# Mutating an antibody Fv against a Candidatus Tagabacteria toxin

The target was the cytotoxic translational repressor of a toxin-antitoxin stability system from Candidatus Tagabacteria.

Target sequence: MDRINKFLKSLSLSRRKEIRVLVERILKKDLINLDCKKLRGFSDIYRVRQGKIRIIFQKNIKEKNMIIVIKNRKEGTYKFSKKGP

Starting Fv, numbered sequentially along each chain: VH: EVQLQESGPSLVKPSQTLSLTCSVTGDSISSKHWSWIRKFPGNKLEYMGYISHNGKPSYHPSLKSRISITRDTSKNQYYLQLNSVTTEDTATYYCASNTDEVWGAGTTVTVSS VL: DIVLTQSPATLSVTPGDSVSLSCRASQSVQFYLHWYQQKSHESPRLLIKYGFILASGIPSRFSGSGSGTDFTLSINSVETEDFGMYFCQQQYTDFDTFGGGTKLEIK

Structure prediction before any mutation:
Amino acid sequence: MDRINKFLKSLSLSRRKEIRVLVERILKKDLINLDCKKLRGFSDIYRVRQGKIRIIFQKNIKEKNMIIVIKNRKEGTYKFSKKGP
Amino acid sequence: EVQLQESGPSLVKPSQTLSLTCSVTGDSISSKHWSWIRKFPGNKLEYMGYISHNGKPSYHPSLKSRISITRDTSKNQYYLQLNSVTTEDTATYYCASNTDEVWGAGTTVTVSS
Amino acid sequence: DIVLTQSPATLSVTPGDSVSLSCRASQSVQFYLHWYQQKSHESPRLLIKYGFILASGIPSRFSGSGSGTDFTLSINSVETEDFGMYFCQQQYTDFDTFGGGTKLEIK
């Protein structure tokens, strides 16, 4: 089982549905109105962002787009609600 | 919603040309790639080729010498021609959209004398 | 061509059982793999697209997982209408290829 499938299984059903919609759009090259930006230092690696979710993919004009990683935005040492106990 | 329907003869004699039509509704044939797929007796599926959004066909190498895929944008149809058929070309033929993962109902063609 | 190998060839179950069907690709297809159900004399019915995305109108007892070379279709609590043929299709290369199928039959 790959890392992306393990990550998806760790999420709530509603969160998984959001990611599935984004992934399908990326794979179909439908990037209109997505928060999509090229990663610095790469000619063909892009990031789609929605809420805490980040999807890194290789964008291709003639070939298939390829999902590289799906992850949460990395939080600091504490969760953002309040400082420590 | 995209819908596809195959039409053409159900019986073709060996050495003749098999000609099929796919009628597309719900989208313009010029916006996407459109495929021909066949299912042999015994349930084996073979991807035959496609015609691109700009009208350029691509054919599986095993069929390249005898296959032609064309379209008519004014009728929103695309076509399969398979030359010099043999009994081994007996199959159910499907048209399909590559991007919508939608298939037609299929049409069975028997090649027999 | 990318070879898709489905296993098992036949799966005999009782309604209510949960099952998993395998599709393995000879090379990576990333997420470009779809699952279909086909009953006799019918067009293929799309179940799962891109390895894990449930197609519109498909009951939630169906699910998919996998990427690259290893893919699984799962049916939680099989119902009588689920019996039939299941096959996978890759669309990573210019010319799609198909698995040989798994027949799901009543025990």
């Amino acid at each position: 089982m790959d890392r992306i499938n393990k990550f998806l299984k760790s999420l709530s059903l509603s969160r998984r549905k959001e990611i599935r919609v984004l992934v399908e759009r990326i794979l179909k090259k439908d990037l209109i109105n997505l928060d999509c930006k090229k990663l610095r230092g790469f000619s063909d690696i892009y990031r789609v962002r929605q809420g805490k979710i980040r999807i890194i993919f290789q964008k291709n004009i003639k070939e298939k787009n390829m999902i590289i990683v799906i992850k949460n935005r990395k939080e600091g040492t504490y969760k953002f609600s309040k400082k420590g106990p | 919603e995209v819908q596809l329907q195959e039409s053409g003869p159900s019986l073709v004699k060996p050495s003749q040309t098999l000609s099929l039509t796919c009628s597309v509704t719900g989208d313009s044939i010029s916006s996407k790639h459109w495929s021909w797929i066949r299912k042999f007796p015994g349930n084996k599926l073979e991807y035959m080729g496609y015609i691109s959004h700009n009208g350029k066909p691509s054919y599986h190498p095993s069929l390249k010498s005898r296959i032609s895929i064309t379209r008519d944008t004014s009728k929103n149809q695309y076509y399969l021609q398979l030359n010099s058929v043999t009994t081994e070309d007996t199959a159910t033929y499907y048209c399909a959209s590559n991007t919508d993962e939608v298939w037609g109902a299929g049409t069975t063609v028997t090649v027999s004398s | 061509d990318i070879v898709l190998t489905q296993s098992p060839a036949t799966l005999s179950v009782t309604p209510g059982d949960s099952v998993s069907l395998s599709c393995r690709a000879s090379q990576s297809v990333q997420f470009y793999l779809h699952w279909y159900q086909q009953k006799s004399h019918e067009s293929p019915r799309l179940l799962i697209k891109y390895g894990f995305i449930l197609a519109s109108g498909i009951p939630s007892r169906f699910s998919g997982s996998g990427s690259g070379t290893d893919f699984t279709l799962s049916i939680n609590s099989v119902e009588t209408e689920d019996f039939g043929m299941y096959f996978c299709q890759q669309q990573y290369t210019d010319f799609d290829t198909f698995g040989g199928g798994t027949k799901l039959e009543i025990k």

All structures and effects here came from comparing computer predictions, and none was measured.

## Trial 1: Light-chain Phe52

Taken on its own, mutating light-chain phenylalanine 52 to methionine appeared to strongly disfavor predicted binding. In the starting design, which served as the baseline, this CDR-L2 ring lay against the target's helical residues Leu8, Arg20 and Val23, while its backbone hydrogen-bonded to Arg20. The mutant could not be placed reliably on the target. Methionine is also hydrophobic, so the loss may reflect a need for a broad, rigid side chain.

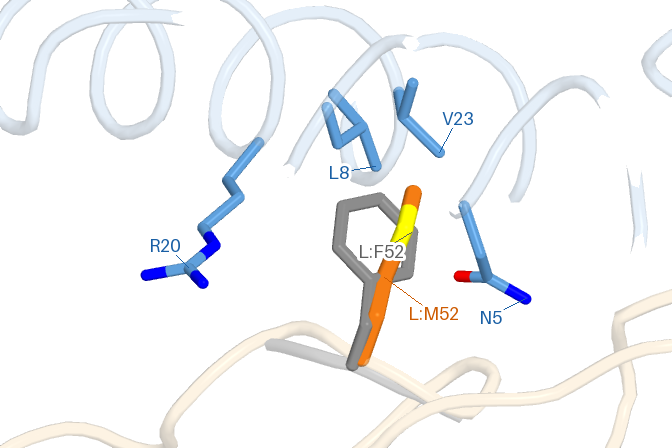
Light-chain phenylalanine 52 (old side chain, gray) to methionine (new, orange), overlaid on the baseline pose near target Leu8, Arg20 and Val23 (blue). Dashes in these pictures mark polar contacts in a single prediction; only those that persist from model to model count as bonds in the text.

## Trial 2: Light-chain Gln30

The predicted effect of light-chain glutamine 30 to asparagine on binding was positive. Both amides, in CDR-L1, rested against target Met66 and hydrogen-bonded to the backbone of Ile67 in a target strand. The contacts therefore did not explain the gain, though a shorter side chain may give up less freedom in making the same bond. Asn30 entered the baseline.

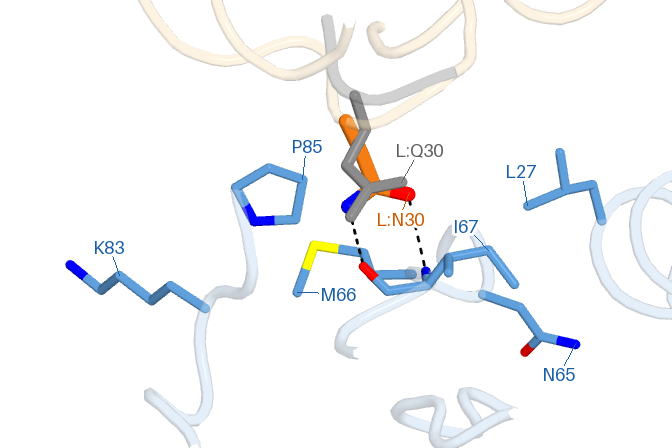
Light-chain glutamine 30 to asparagine, beside target Met66 and Ile67.

## Trial 3: Light-chain Asn30 and Phe52

Introducing light-chain asparagine 30 to serine along with phenylalanine 52 to methionine sharply decreased the predicted affinity. Asn30 had engaged target Met66 and Ile67, and Phe52 had covered Leu8 and Val23, but the double mutant had no dependable pose. Met52 had already had this effect alone, so little could be learned about serine. Both mutations were dropped.

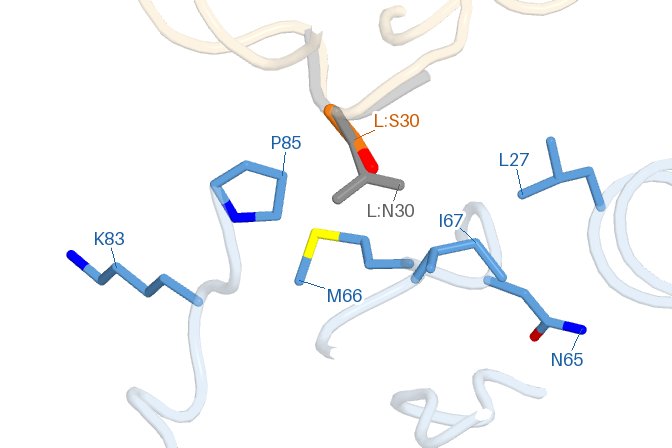
Light-chain asparagine 30 to serine, superimposed on the baseline pose near target Met66 and Ile67.

## Trial 4: Light-chain Ile53

For predicted binding, light-chain isoleucine 53 to threonine was highly detrimental. Ile53, in CDR-L2, had touched both Arg20 and Glu24 of the target, whereas threonine reached only Glu24. The pose shifted, breaking the hydrogen bonds from the heavy-chain Thr99 backbone to target Lys28 and from light-chain Tyr32 to the target Leu27 backbone. Light-chain Lys49 also stopped packing against Glu24.

Charged residues have nonpolar stems, and the smaller, more polar threonine probably covered these two less well. Ile53 stayed.

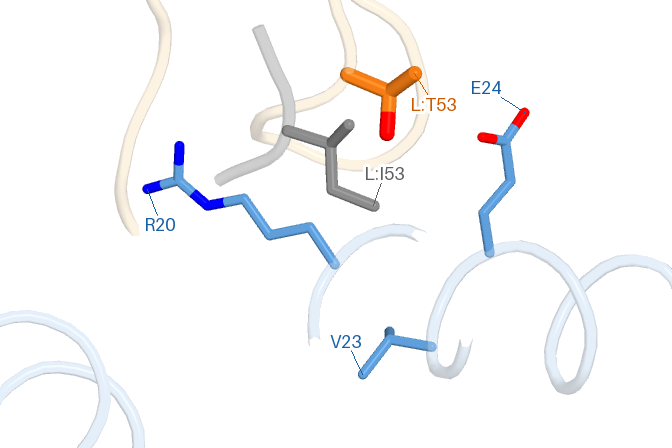
Light-chain isoleucine 53 to threonine, next to target Arg20 and Glu24.

## Trial 5: Light-chain Phe31 and Tyr32

Taken together, light-chain phenylalanine 31 to isoleucine and tyrosine 32 to aspartate appeared to weaken modelled binding greatly. In CDR-L1, Phe31 had sat against target Met1, Ile4 and Ile67. Tyr32 had contacted Leu27, Lys64 and Asn65 and hydrogen-bonded to the backbones of Leu27 and Asn65.

No convincing complex emerged, and the pair was discarded. A short, charged aspartate seemed a poor substitute for a partly buried ring, but its effect could not be separated from the isoleucine's.

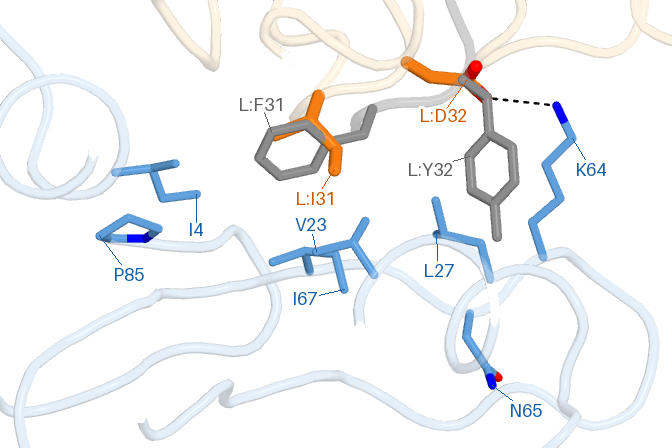
Light-chain phenylalanine 31 to isoleucine and tyrosine 32 to aspartate, with target Ile4, Leu27, Lys64, Asn65 and Ile67.

## Trial 6: Light-chain Asn30

The effect of light-chain asparagine 30 to glutamate on computed binding was strongly negative. Asparagine had packed against target Met66 and bonded to the Ile67 backbone, while glutamate left the pose uncertain. Length alone was an unlikely cause, since the similarly sized glutamine had made both contacts. More plausibly, the site needed a neutral hydrogen-bond donor, which a carboxylate is not. The baseline kept Asn30.

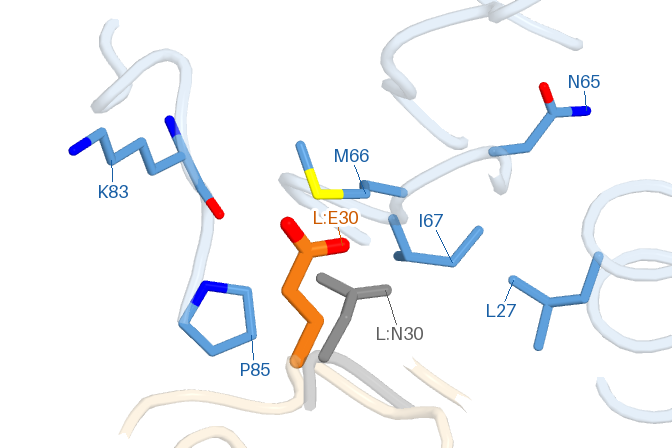
Light-chain asparagine 30 to glutamate, laid over the baseline pose by target Met66 and Ile67.

## Trial 7: Light-chain Leu54

Introducing light-chain leucine 54 to proline greatly increased the predicted affinity. The leucine, in CDR-L2, had made no consistent contact with the target, but proline settled against target Arg20. Because its ring restricts the backbone, it may also have steadied the loop carrying Phe52 and Ile53. Pro54 joined Asn30 in the baseline.

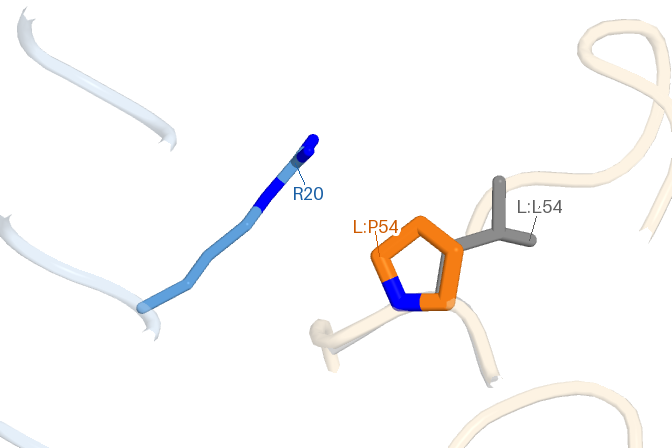
Light-chain leucine 54 to proline, alongside target Arg20.

## Trial 8: Light-chain Tyr32 and Tyr50

For modelled binding, combining light-chain tyrosine 32 to asparagine with tyrosine 50 to serine was very detrimental. Tyr32 had linked target Leu27 to the Lys64–Asn65 loop, and Tyr50 in CDR-L2 had lain across helical Glu24, Leu27 and Lys28. The mutant found no reliable placement. Swapping both rings for small polar groups presumably left Leu27 poorly covered, though neither mutation could be blamed individually. Both tyrosines stayed.

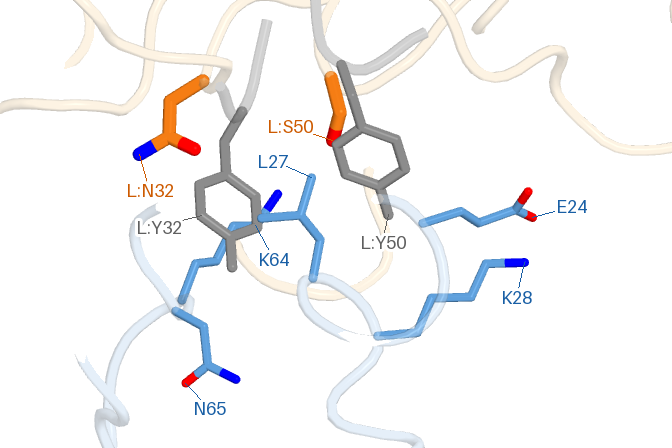
Light-chain tyrosine 32 to asparagine and tyrosine 50 to serine, around target Glu24, Leu27, Lys28, Lys64 and Asn65.

## Trial 9: Heavy-chain Thr99 and light-chain Tyr32

As a pair, heavy-chain threonine 99 to histidine and light-chain tyrosine 32 to lysine appeared to heavily disfavor predicted binding. Thr99, in CDR-H3, had only grazed target Lys28, while Tyr32 had made its usual packing and backbone hydrogen bonds.

The Fv adopted a different pose, with His99 against target Phe42 and Lys32 bonded to the backbone of target Pro85. These new contacts seemingly did not make up for the original arrangement. Which mutation drove the move was unclear, and neither was kept.

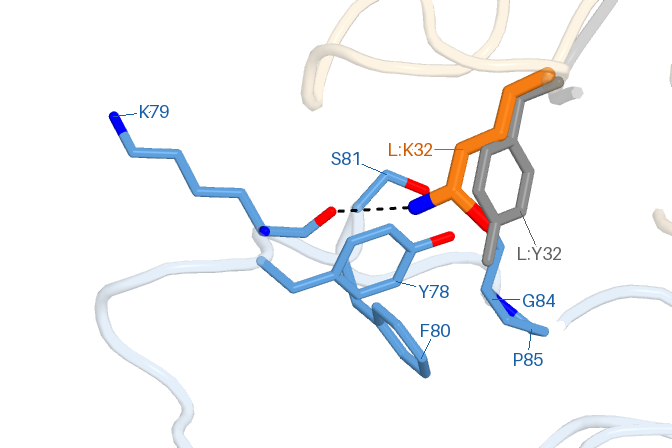
Light-chain tyrosine 32 to lysine, with the old binder laid onto the new pose near target Tyr78, Phe80 and Pro85.

## Trial 10: Light-chain Phe31

The computed effect of light-chain phenylalanine 31 to tryptophan on binding was markedly negative. Tryptophan retained phenylalanine's contacts with target Ile4 and Ile67 and added Leu27 and Pro85, so lost contacts were not the explanation. The larger ring may have fitted this hydrophobic patch awkwardly, a reminder that touching more residues need not mean fitting better. The baseline was unchanged.

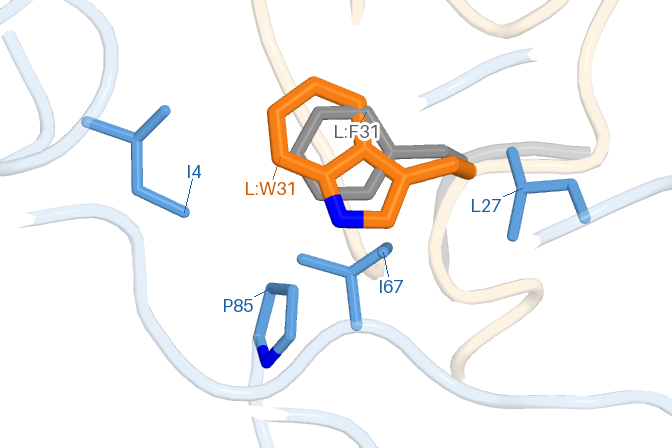
Light-chain phenylalanine 31 to tryptophan, among target Ile4, Leu27, Ile67 and Pro85.

## Trial 11: Light-chain Ile53 and Tyr92

Introducing light-chain isoleucine 53 to methionine and tyrosine 92 to phenylalanine substantially decreased the expected affinity. Met53 still lay against target Arg20 and Glu24, and Phe92 in CDR-L3 met target Lys64 and Met66 just as tyrosine had. The contacts offered no explanation. Either the added flexibility at 53 or the missing hydroxyl at 92 could have mattered, and the pair was not adopted.

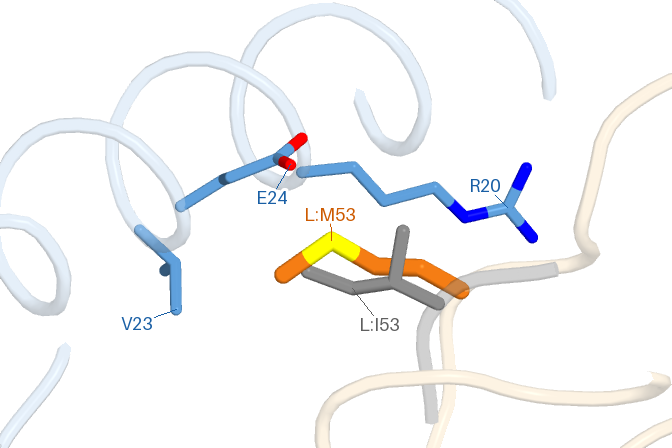
Light-chain isoleucine 53 to methionine, near target Arg20 and Glu24.

## Trial 12: Light-chain Tyr50 and Phe52

For predicted binding, light-chain tyrosine 50 to phenylalanine plus phenylalanine 52 to leucine was severely detrimental. Phe50 preserved the contacts with target Glu24, Leu27 and Lys28. Leu52 packed against target Arg20 and hydrogen-bonded to it through its backbone, but no longer reached Leu8 or Val23. Light-chain Lys49 also lost its packing against Glu24.

The lost hydrophobic coverage at 52 was a plausible cause, consistent with the methionine result, although the hydroxyl at 50 might also have contributed. Both mutations were set aside.

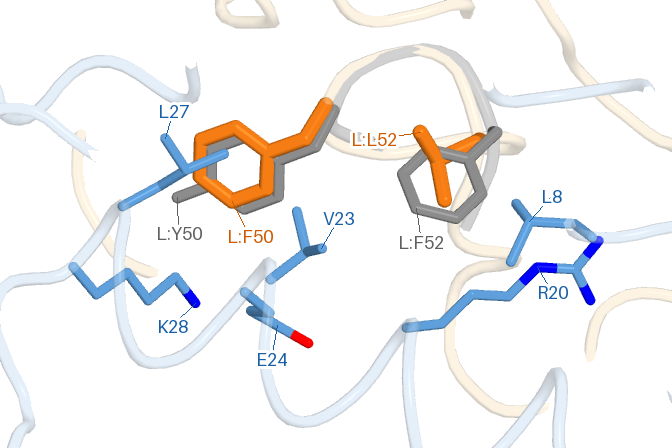
Light-chain tyrosine 50 to phenylalanine and phenylalanine 52 to leucine, facing target Leu8, Arg20, Val23, Glu24, Leu27 and Lys28.

## Trial 13: Light-chain Tyr32

Taken on its own, light-chain tyrosine 32 to leucine appeared to impair computed binding badly. Tyrosine had packed against target Leu27, Lys64 and Asn65 and bonded to two backbone positions, whereas the leucine mutant could not be docked with confidence. With this position now tested alone, hydrophobicity looked insufficient. The site probably needed the ring, the hydroxyl or both, so Tyr32 remained.

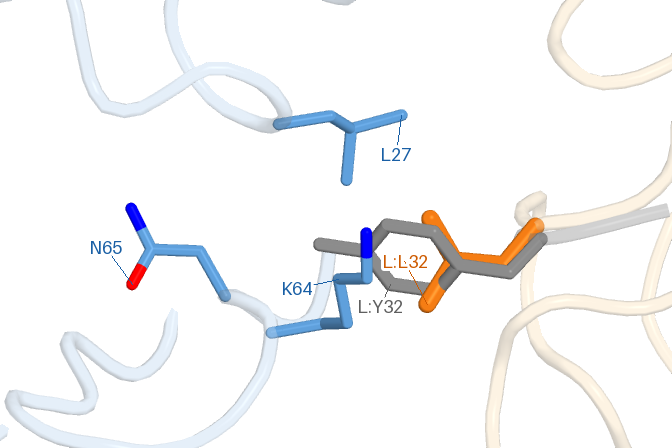
Light-chain tyrosine 32 to leucine, beside target Leu27, Lys64 and Asn65.

## Trial 14: Light-chain Phe31 and Tyr92

The joint effect of light-chain phenylalanine 31 to leucine and tyrosine 92 to phenylalanine on predicted binding was positive. Leu31 kept target Ile4 and Ile67 and gained Leu27, while Phe92 stayed against Lys64 and Met66. Elsewhere in the light chain, Phe52 reached target Ile4, framework Ser65 touched Asn5, and the Gly66 backbone hydrogen-bonded to Asp2.

A smaller residue at 31 may have let the Fv sit closer, which would fit the tryptophan result, but neither mutation was isolated. Phe92 was evidently acceptable here, casting more suspicion on Met53 in trial 11. Both mutations entered the baseline.

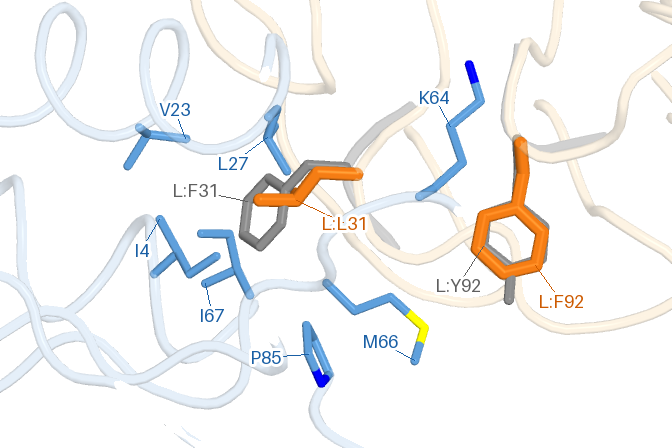
Light-chain phenylalanine 31 to leucine and tyrosine 92 to phenylalanine, with target Ile4, Leu27, Lys64, Met66 and Ile67.

## Trial 15: Light-chain Val29

Introducing light-chain valine 29 to isoleucine left the predicted affinity about the same. Neither side chain made lasting contact with the target from this CDR-L1 position, so the extra carbon probably had little influence on the interface. Val29 was retained.

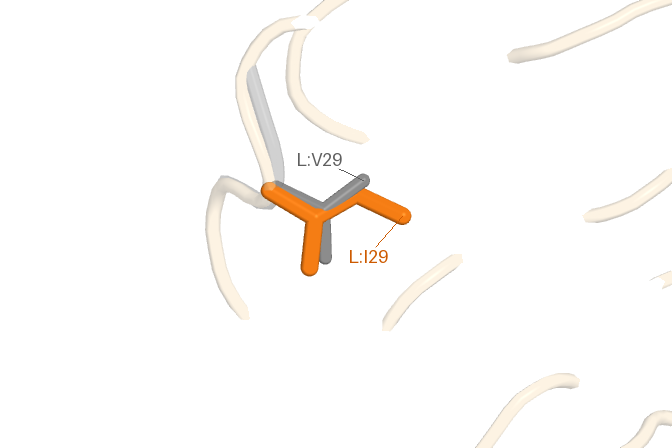
Light-chain valine 29 to isoleucine, with no target residue near enough to draw.

## Trial 16: Light-chain Phe52 and Ile53

For modelled binding, light-chain phenylalanine 52 to tryptophan with isoleucine 53 to tyrosine was strongly detrimental. Trp52 kept target Ile4, Leu8, Arg20 and Val23 and added a hydrogen bond from its backbone to Arg20. Tyr53 still touched target Arg20 and Glu24.

However, the heavy-chain Thr99 backbone lost its bond to target Lys28, and light-chain Leu31 lost target Ile4. The two bulkier residues may have pushed the Fv out of position, and neither was carried forward.

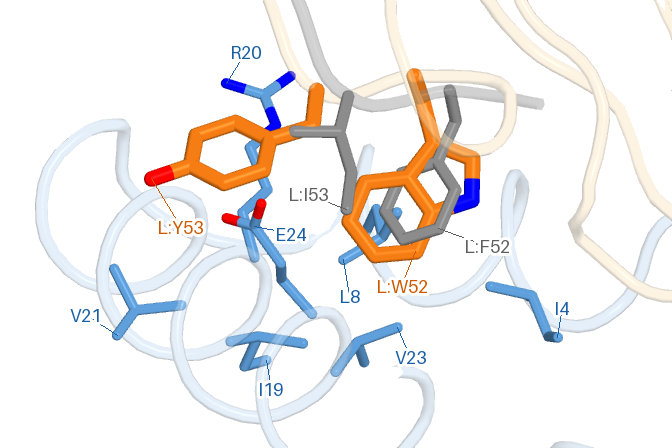
Light-chain phenylalanine 52 to tryptophan and isoleucine 53 to tyrosine, against target Ile4, Leu8, Arg20, Val23 and Glu24.

## The best design

The baseline from trial 14 was the best overall, with light-chain Asn30, Leu31, Pro54 and Phe92 and an unchanged heavy chain. Its interface was modelled confidently, and it was predicted to bind far better than the starting Fv.

Final sequence: VH: EVQLQESGPSLVKPSQTLSLTCSVTGDSISSKHWSWIRKFPGNKLEYMGYISHNGKPSYHPSLKSRISITRDTSKNQYYLQLNSVTTEDTATYYCASNTDEVWGAGTTVTVSS VL: DIVLTQSPATLSVTPGDSVSLSCRASQSVNLYLHWYQQKSHESPRLLIKYGFIPASGIPSRFSGSGSGTDFTLSINSVETEDFGMYFCQQQFTDFDTFGGGTKLEIK

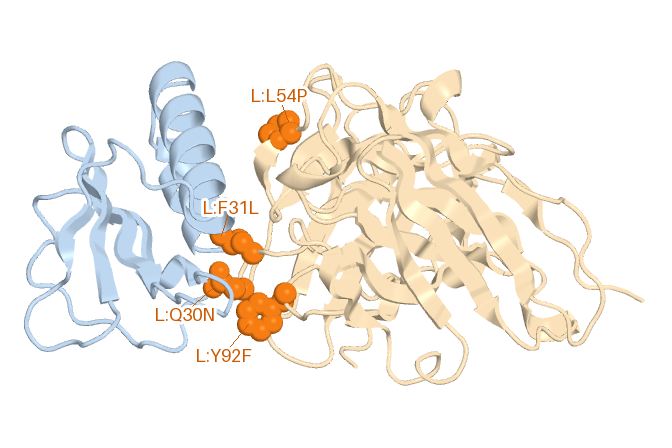
The final complex, with the target in pale blue, the Fv in pale orange and the mutated side chains as orange spheres.

## What this target wants from a binder

The predictions favored an interface carried mainly by the light chain. Against the target's helices, they preferred phenylalanine at 52 over Ile4, Leu8, Arg20 and Val23, isoleucine at 53 across Arg20 and Glu24, and proline at 54 against Arg20. Tyr50 covered Glu24, Leu27 and Lys28, though it was never changed alone. Two untested salt bridges completed this side, from light-chain Lys49 to target Glu24 and from heavy-chain Glu101 to target Lys28.

Toward the target's Lys64–Ile67 stretch, the predictions favored a short neutral amide at light-chain 30 and tyrosine at 32, both bonding to the target backbone. Leucine at 31 and phenylalanine at 92 were favored as a pair, supplying hydrophobic contact with Ile4, Leu27, Met66 and Ile67.

The changes to avoid in the light chain, as modelled, were glutamate at 30, tryptophan at 31, methionine at 52, threonine at 53 and leucine at 32. Every variant that replaced Tyr32, Phe52 or Ile53 fared far worse, although many carried a second mutation. Overall, the predictions favored keeping those three and refining the fit around them without adding bulk.